Minibinder design against a putative acyl-CoA-binding protein from Paenibacillus

Target sequence: MSYQHPSQEAIKELLRSSTNIAVVGLSDDPTRVSYMVAEAMQRKGYRIIPVNPKSESILGEQCYASLRDVPDHIDIVNVFRRSEYCADVAREAAAVNAGAIWLQQGIVSEEAAAIAEEHGMTVVMDLCIKVLDSILLPHGKGESAST

Starting design: DEEDYEEFYREFLRAFRKALHGNPDFTEYFKRYYRVLKNKKKNAKTPREKREVKFLFYEYRSLKKIYERKRRRR

Modelled complex:
């Protein structure tokens, strides 16, 4: 089954209901897009969980070598890796029961999408999570649908 | 043009969010957005400013992808 981009309402609900974002391929270099996006999401109130085997800490958060090492539940796996690595990331995300996988802007993998969908994950790809959050949650993460 | 990027971006996003529920032609708005970014790029002198501009263009491209995806579904 071919990947279909989720509706704007589905993405909004994913972001509204999520707290823990594991960032695969997060750089410790503040001049890299992965760092800038993760920093922006952290400022919006999300908990960033860096997944980078070469660093001890990024953005003040402990790094983990792999998704399998993360002790917390992961709502979204945000991926800044070349497309050829995304299927393996999707398998790891499935193994830890992540809620969704989000391949950043410029990253597309039909194989990763198929794996993630088979395991019940929401899939977003080729879009920037920071931009979508800014559009869909203009009043920030703290707002509740019940208010 | 003395308008800074942050003020333009807020105005653009406000209009864009309202337009997501229709089929708006944002061609001229995206042209203005690109011109604002080109001017900011021209004025970027330090490595920090140049990196910021690169990130702003990254965001611009994301907004264009969202717009184009919406139009293709129609």
């Amino acid at each position: 089954m071919s990947y279909q981009h989720p509706s704007q309402e589905a993405i909004k609900e994913l972001l509204r209901s999520s707290t823990n974002i594991a960032v695969v391929g997060l750089s410790d270099d503040p001049t890299r897009v992965s760092y800038m996006v993760a920093e922006a999401m952290q400022r919006k109130g999300y908990r960033i969980i860096p997944v980078n085997p070469k660093s001890e800490s990024i953005l003040g958060e402990q790094c983990y070598a792999s998704l399998r090492d993360v002790p917390d539940h992961i709502d979204i796996v945000n991926v800044f890796r070349r497309s050829e690595y995304c299927a393996d990331v999707a398998r790891e995300a499935a193994a830890v029961n992540a809620g969704a996988i989000w391949l950043q802007q410029g990253i597309v993998s039909e194989e990763a999408a198929a794996i993630a969908e088979e395991h019940g994950m929401t899939v977003v790809m080729d879009l920037c999570i920071k931009v979508l959050d800014s559009i869909l949650l203009p009043h920030g993460k703290g707002e509740s649908a019940s208010t | 043009d003395e308008e800074d990027y942050e003020e333009f971006y807020r105005e653009f996003l406000r209009a864009f969010r309202k337009a997501l529920h229709g089929n708006p032609d944002f061609t001229e708005y995206f042209k203005r957005y690109y011109r604002v970014l080109k001017n900011k790029k021209k004025n970027a002198k330090t490595p920090r400013e140049k990196r910021e501009v690169k990130f702003l263009f990254y965001e611009y491209r994301s907004l264009k992808k969202i717009y184009e995806r919406k139009r293709r579904r129609r």

All the structures and binding effects described here are computed, and none has been measured.

1. The starting design is our reference, and the first substitution is Arg73→Asp, at the end of binder helix 3, where the arginine only grazes the target's His5. The charge reversal is predicted to be tolerated. Asp73 finds no lasting partner, and so marginal a contact probably leaves little to lose. The reference keeps its arginine.

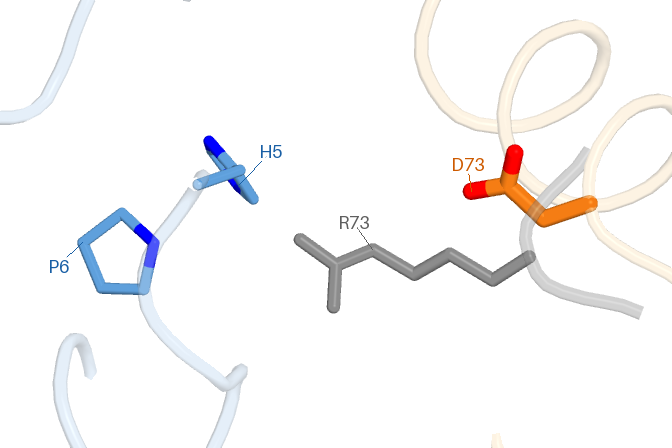
Arg73→Asp near the target's His5 and Pro6, with the old side chain in gray, the new one in orange and target residues in blue. Throughout, dashed lines are the polar contacts of just the one model drawn; some don't hold up in repeat predictions, and the text doesn't count them.

2. This design combines Tyr58→Phe, Glu59→Ala, Leu63→Ile and Arg73→Tyr, all on helix 3. Tyr58 lies against the target's Val33, Gln105 and Cys128, hydrogen-bonds to Gln104, and reaches Gln105 with a backbone hydrogen bond. Glu59 meets target Val131 and forms a salt bridge with Lys130, Leu63 rests on Val131 and Ile135, and Arg73 grazes His5. Together the substitutions are predicted to destabilize the complex severely. Phe58 keeps the packing but has no hydroxyl for Gln104, Ala59 gives up the salt bridge, Ile63 no longer reaches Ile135, and Tyr73 has no steady contact. Elsewhere, binder Leu13 picks up Ile135, and binder Phe55 trades Val37 for Lys130. The lost polar interactions are plausible causes, but we cannot apportion the damage.

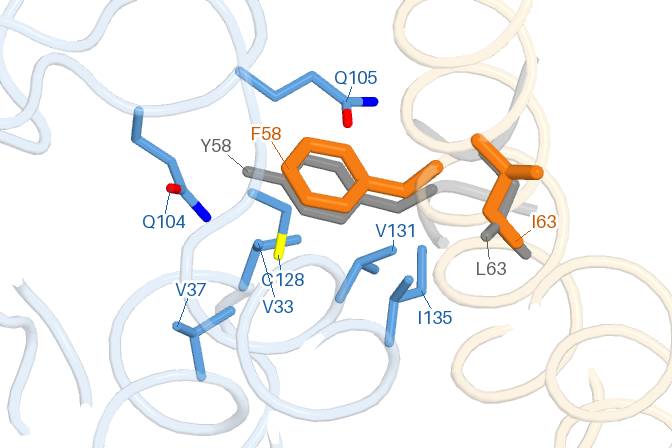
Tyr58→Phe and Leu63→Ile, with target residues including Val33, Gln104, Gln105, Val131 and Ile135.

3. Tyr58→Ile, on its own, puts a branched aliphatic group in place of the ring that spans the target's Val33, Gln104, Gln105 and Cys128. It is predicted to be highly damaging. Ile58 retains Val33 and the backbone hydrogen bond to Gln105, but loses the Gln104 bond and the packing against Gln105 and Cys128. Hydrophobicity alone is apparently insufficient at this partly polar site.

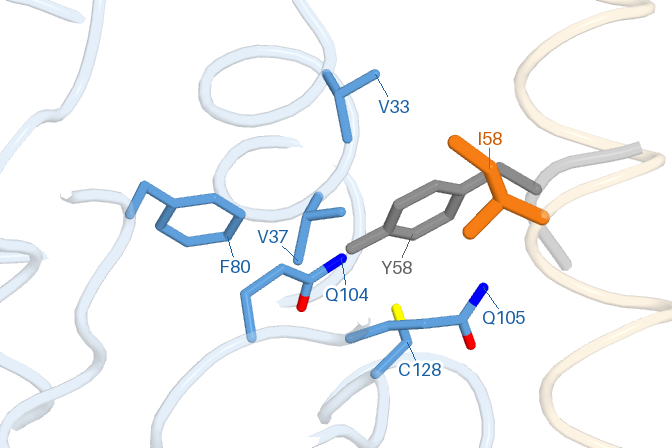
Tyr58→Ile among the target's Val33, Val37, Phe80, Gln104, Gln105 and Cys128.

4. Early in helix 3, Arg51→Leu replaces a side chain that leans on Thr31 in a target loop. The predicted stability of the complex is essentially unchanged. Leu51 still meets Thr31 and adds the target's Met36, so a nonpolar group seems to serve about as well as the arginine. The substitution is not carried forward.

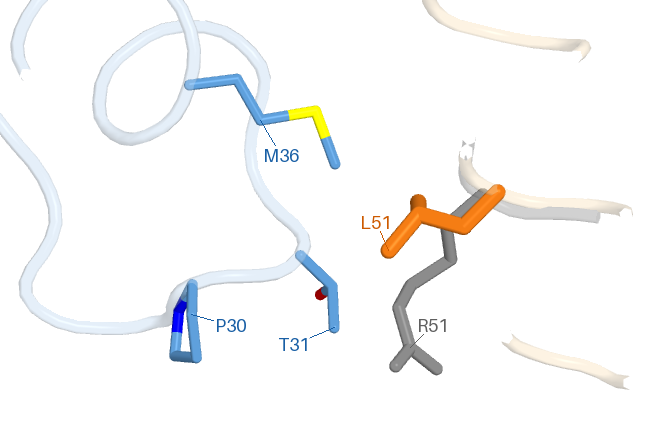
Arg51→Leu beside the target's Pro30, Thr31 and Met36.

5. Tyr58→Gln offers a flexible amide where the tyrosine packs against the target's Val33, Gln105 and Cys128 and bonds to Gln104. A large destabilization is predicted. Gln58 touches only Val33, and even the backbone bond to Gln105 disappears. The capacity to hydrogen-bond seems of little use without a ring to fill the space and position the polar group.

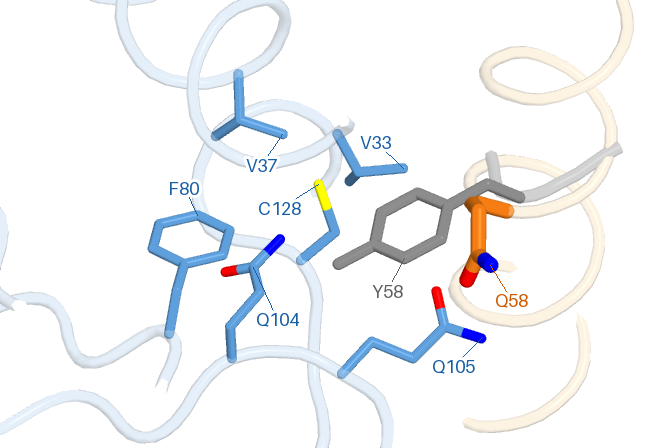
Tyr58→Gln with the target's Val33, Val37, Phe80, Gln104, Gln105 and Cys128.

6. The binder's Phe55 covers Met36 and Val37 on a target helix, and this design makes the substitution Phe55→Leu. The smaller side chain is predicted to be tolerated. Leu55 holds on to Met36 and lets go of Val37, which suggests that this patch accepts nonpolar cover without needing a ring. Phe55 stays in the reference.

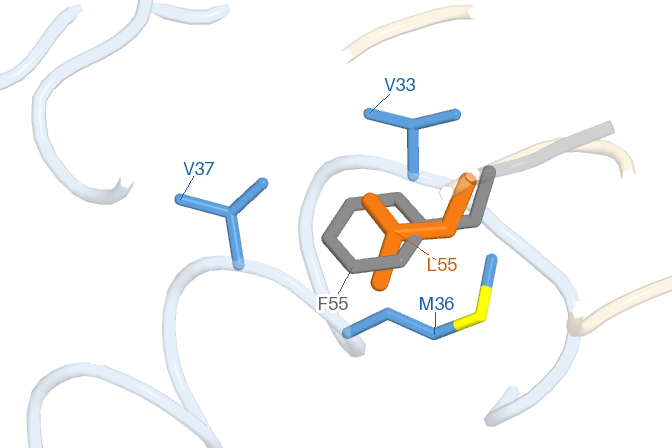
Phe55→Leu next to the target's Val33, Met36 and Val37.

7. Arg51→Thr shortens the residue that rests on the target's Thr31. This is predicted to be neutral, so the reference stands. Like leucine, threonine contacts Thr31 and Met36. Neither length nor positive charge appears essential at position 51.

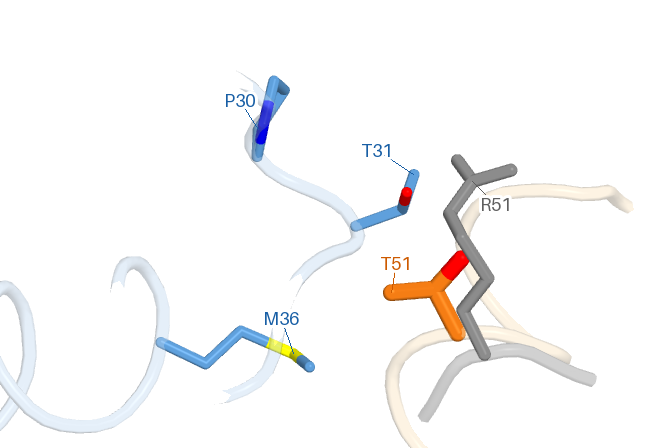
Arg51→Thr beside the target's Pro30, Thr31 and Met36.

8. Here Tyr9→Trp, Phe16→Val and Arg17→Leu on helix 1 accompany Tyr58→His. Tyr9 only brushes the target's Lys130 and Ser134, while Phe16 sits on Ile135. Arg17 lies along Ile135 and Pro138 and hydrogen-bonds to the Ser134 backbone, and Tyr58 occupies its site by Gln104 and Gln105. The combination is predicted to be very damaging. The binder cannot be placed on the target with confidence, so there are no new contacts to interpret. Losing Tyr58 could be enough, judging from designs 3 and 5, but the helix 1 changes may also contribute.

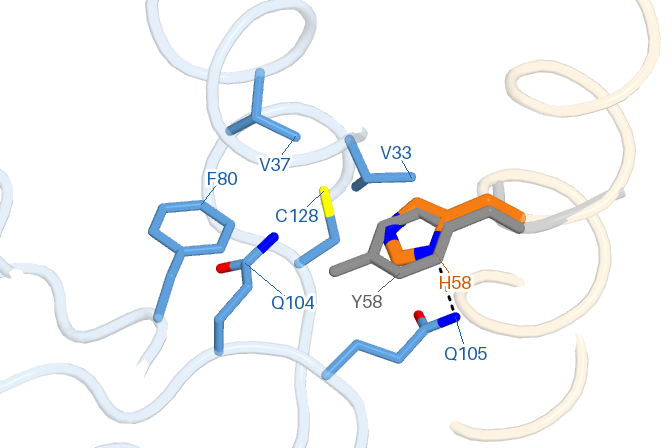
Tyr58→His with the target's Val33, Val37, Phe80, Gln104, Gln105 and Cys128.

9. Arg61→Ile alters a helix 3 residue that has only a glancing contact with the target's Gln105. The prediction is for no appreciable effect on stability. Ile61 does settle against Gln105, but nonpolar contact with a polar side chain may be worth little here. Arg61 is retained.

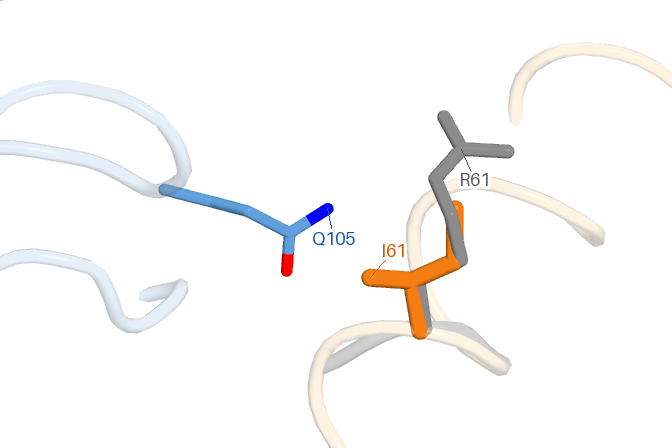
Arg61→Ile alongside the target's Gln105.

10. Tyr58→Ser keeps a hydroxyl but removes the ring that lies on the target's Val33, Gln105 and Cys128 and extends toward Gln104. The complex is predicted to be strongly destabilized. Ser58 scarcely reaches Gln105, and binder Leu20 also loses the target's Gln8. Taken with isoleucine and glutamine, this suggests that the site wants a broad ring and a polar tip on the same side chain.

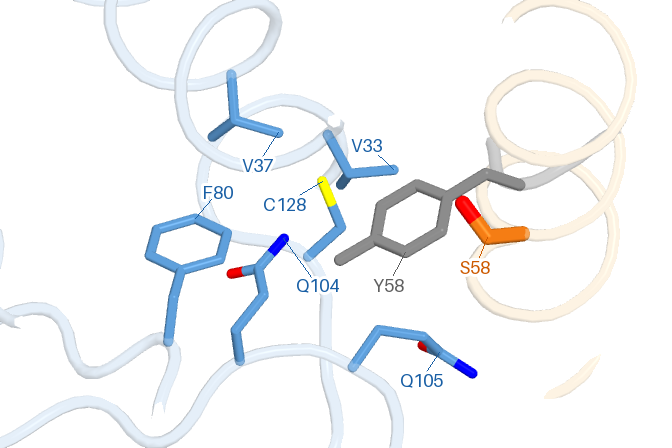
Tyr58→Ser among the target's Val33, Val37, Phe80, Gln104, Gln105 and Cys128.

11. Phe55→Met puts a flexible chain in place of the ring on the target's Met36 and Val37. This substitution is predicted to be tolerated. Met55 preserves that packing, consistent with a patch that needs hydrophobic cover but is permissive about shape. The reference is unchanged.

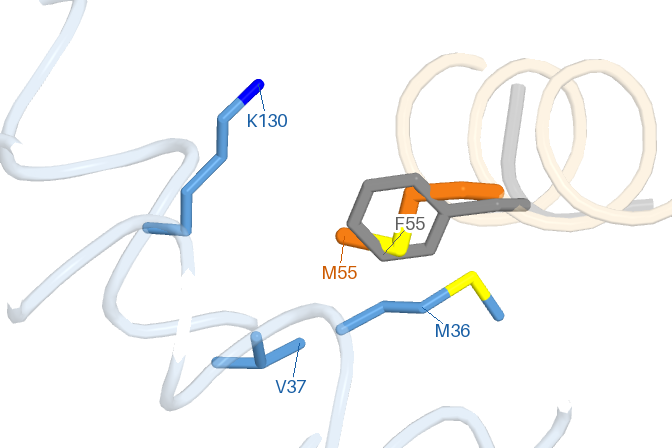
Phe55→Met near the target's Met36, Val37 and Lys130.

12. Leu63→Phe enlarges the side chain facing Val131 and Ile135, a turn apart on a target helix. It is predicted to be advantageous, and this design becomes the reference. Phe63 keeps the same partners, while binder Leu13 and Leu20 now meet Ile135 and binder Phe55 gains Val33. The ring probably fills this hydrophobic region more completely and helps helix 1 settle against it.

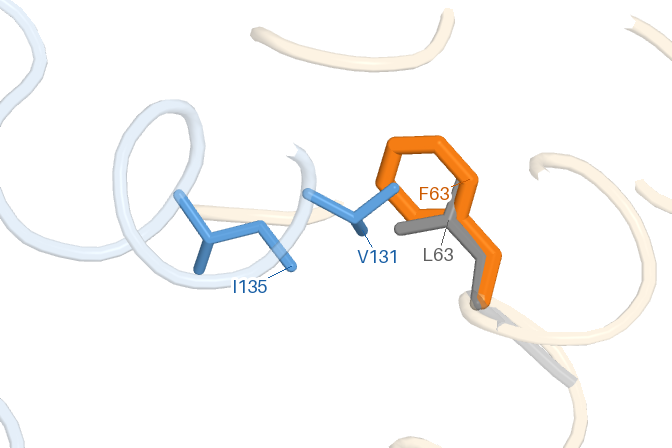
Leu63→Phe against the target's Val131 and Ile135.

13. Late in helix 3, Lys70→Arg exchanges basic residues at a position that just skims the target's Gln8. No real change in stability is predicted. Arg70 is as loosely engaged as the lysine, as one might expect at the rim of an interface, and it is not adopted.

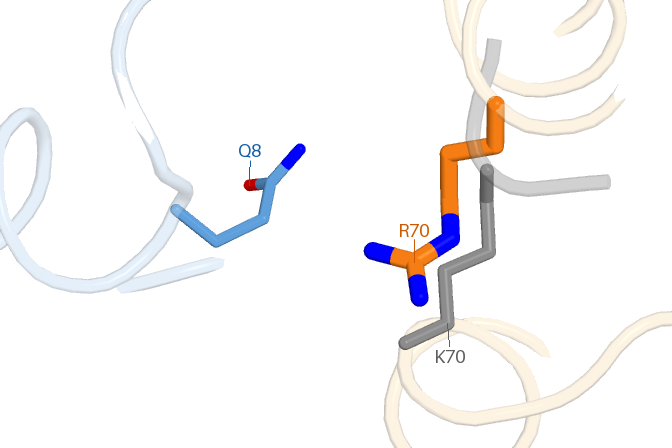
Lys70→Arg near the target's Gln8.

14. The next substitution is Arg69→Ile. In the reference, this arginine packs against the target's His5 and Leu127, hydrogen-bonds to His5 and the Met125 backbone, and forms a salt bridge with Asp126. Its replacement is predicted to stabilize the complex, giving a new reference. Ile69 keeps only the packing with His5. Binder Lys65 gains Leu127, while binder Leu20 and Phe55 lose Ile135 and Val33, respectively. These contacts do not explain the improvement. Possibly the arginine's polar interactions barely repay the cost of desolvating and ordering a long, charged side chain.

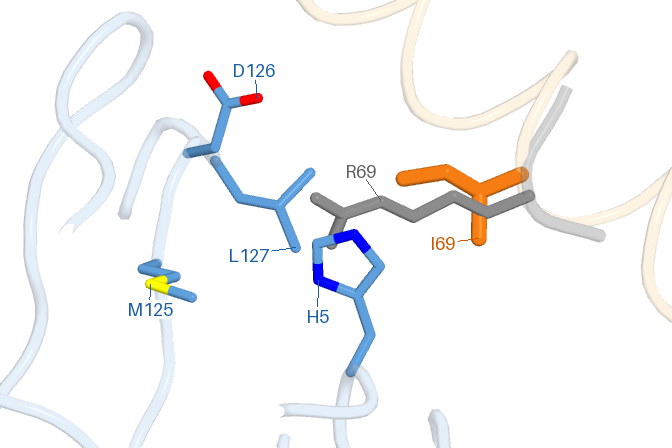
Arg69→Ile with the target's His5, Met125, Asp126 and Leu127.

15. This design brings together Asn43→Lys, Ser62→Gly, Phe63→Met and Arg73→Ala. Asn43, on helix 2, has no steady target contact. Ser62 hydrogen-bonds to the target's Gln105 and touches Val131, Phe63 covers Val131 and Ile135, and Arg73 by now lies against His5 and bonds to its backbone. The set is predicted to be damaging and is dropped. Lys43 and Ala73 have no lasting partners, and Gly62 loses Val131 but bonds to Gln105 through its backbone. Met63 keeps the phenylalanine's partners, yet binder Leu13 loses Ser134 and Ile135. That roughly reverses a change seen in design 12 and makes the loss of the ring a suspect, although the other substitutions cannot be excluded.

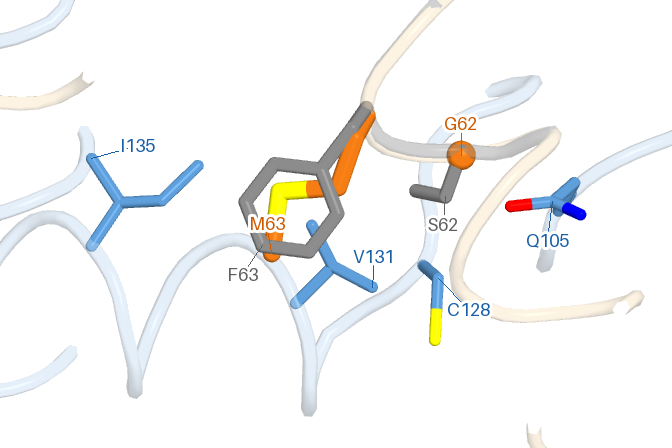
Ser62→Gly and Phe63→Met with the target's Gln105, Cys128, Val131 and Ile135.

16. Pro47→Phe, Ser62→Gly, Ile66→Val and Arg72→Ala are made together along helix 3. Pro47 and Arg72 have no persistent contact with the target. Ser62 bonds to its Gln105 and touches Val131, and Ile66 rests on Leu132. The combination is predicted to be advantageous, and the whole set enters the reference. Phe47 reaches the target's Thr31, which binder Arg51 releases. Gly62 makes a backbone bond to Gln105, Val66 shifts to Ile135, and Ala72 stays clear. Binder Lys54 also gains Met36, and Tyr58 gains Val37. The new ring may extend the interface while the smaller residues let the helix sit closer, but no substitution can be credited individually. Gly62 also occurs in design 15, so its own effect remains unclear.

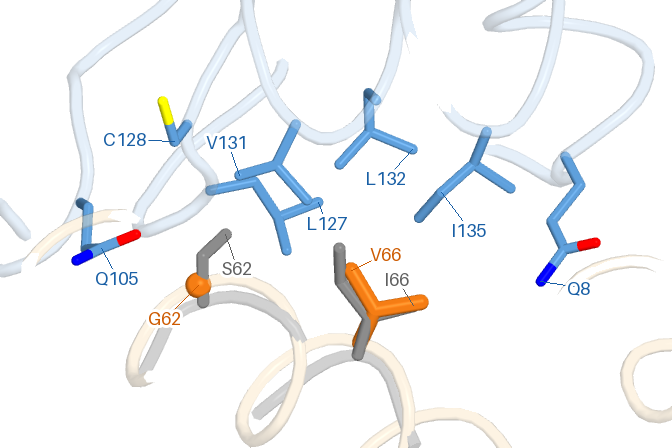
Ile66→Val and Ser62→Gly, with target residues including Gln105, Cys128, Val131, Leu132 and Ile135.

17. Val36→Ile adds a methylene group to a residue on binder helix 2 that makes no steady contact with the target. It is predicted to be tolerated, without benefit, and is not kept. Ile36 also stays off the interface. Binder Tyr9 gains a hydrogen bond to the target's Lys130 and binder Phe55 loses Ala40, indirect shifts that seem to matter little overall.

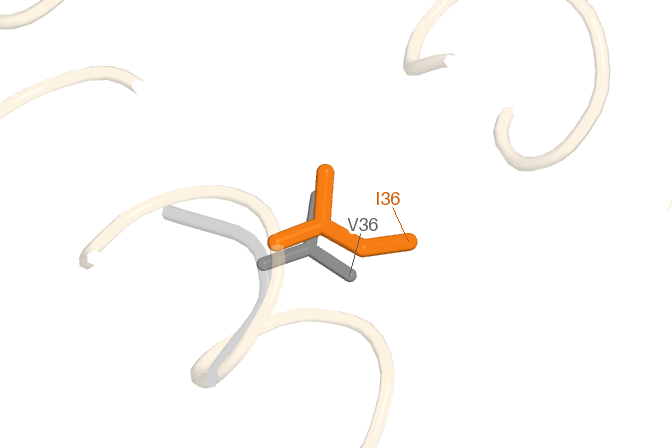
Val36→Ile in the binder, with no target residue close enough to be drawn.

The best design overall is design 16, which carries Pro47→Phe, Ser62→Gly, Leu63→Phe, Ile66→Val, Arg69→Ile and Arg72→Ala. Its interface is modelled with confidence, and it is predicted to form a much more stable complex than the starting design.

Final design: DEEDYEEFYREFLRAFRKALHGNPDFTEYFKRYYRVLKNKKKNAKTFREKREVKFLFYEYRGFKKVYEIKRARR

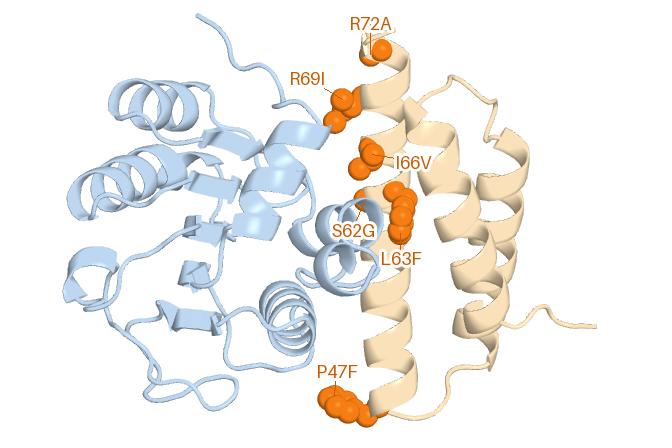
The final complex, with the target in pale blue, the binder in pale orange and the side chains that differ from the start as orange spheres.

The predictions favor a binder that lays helix 3 across the target and anchors it with Tyr58. That ring packs against the target's Val33, Val37, Gln105 and Cys128, and its hydroxyl reaches Gln104. Nearby, they favor phenylalanine over leucine at position 63, facing the target's Val131 and Ile135. Binder Leu13, Phe16, Arg17 and Val66 also gather around Ile135. Position 55 suits a sizeable hydrophobic residue against the target's Met36, with phenylalanine, leucine and methionine all acceptable, and position 69 does better with isoleucine than arginine beside the target's His5.

The favored design also keeps salt bridges from binder Glu59 and Lys65 to the target's Lys130 and Asp126, though neither is tested in isolation. Likewise, Phe47, Gly62, Val66 and Ala72 are supported only as a group. Binder positions 51, 61 and 70 look permissive, as does 73 in the starting design, and a new contact at the margins does not necessarily improve predicted binding. Above all, the predictions argue against replacing Tyr58 with a smaller aliphatic or polar residue. They also disfavor combinations that remove its hydroxyl along with the Glu59 salt bridge, or that give up Phe63 along with the Arg73 contact to the target's His5.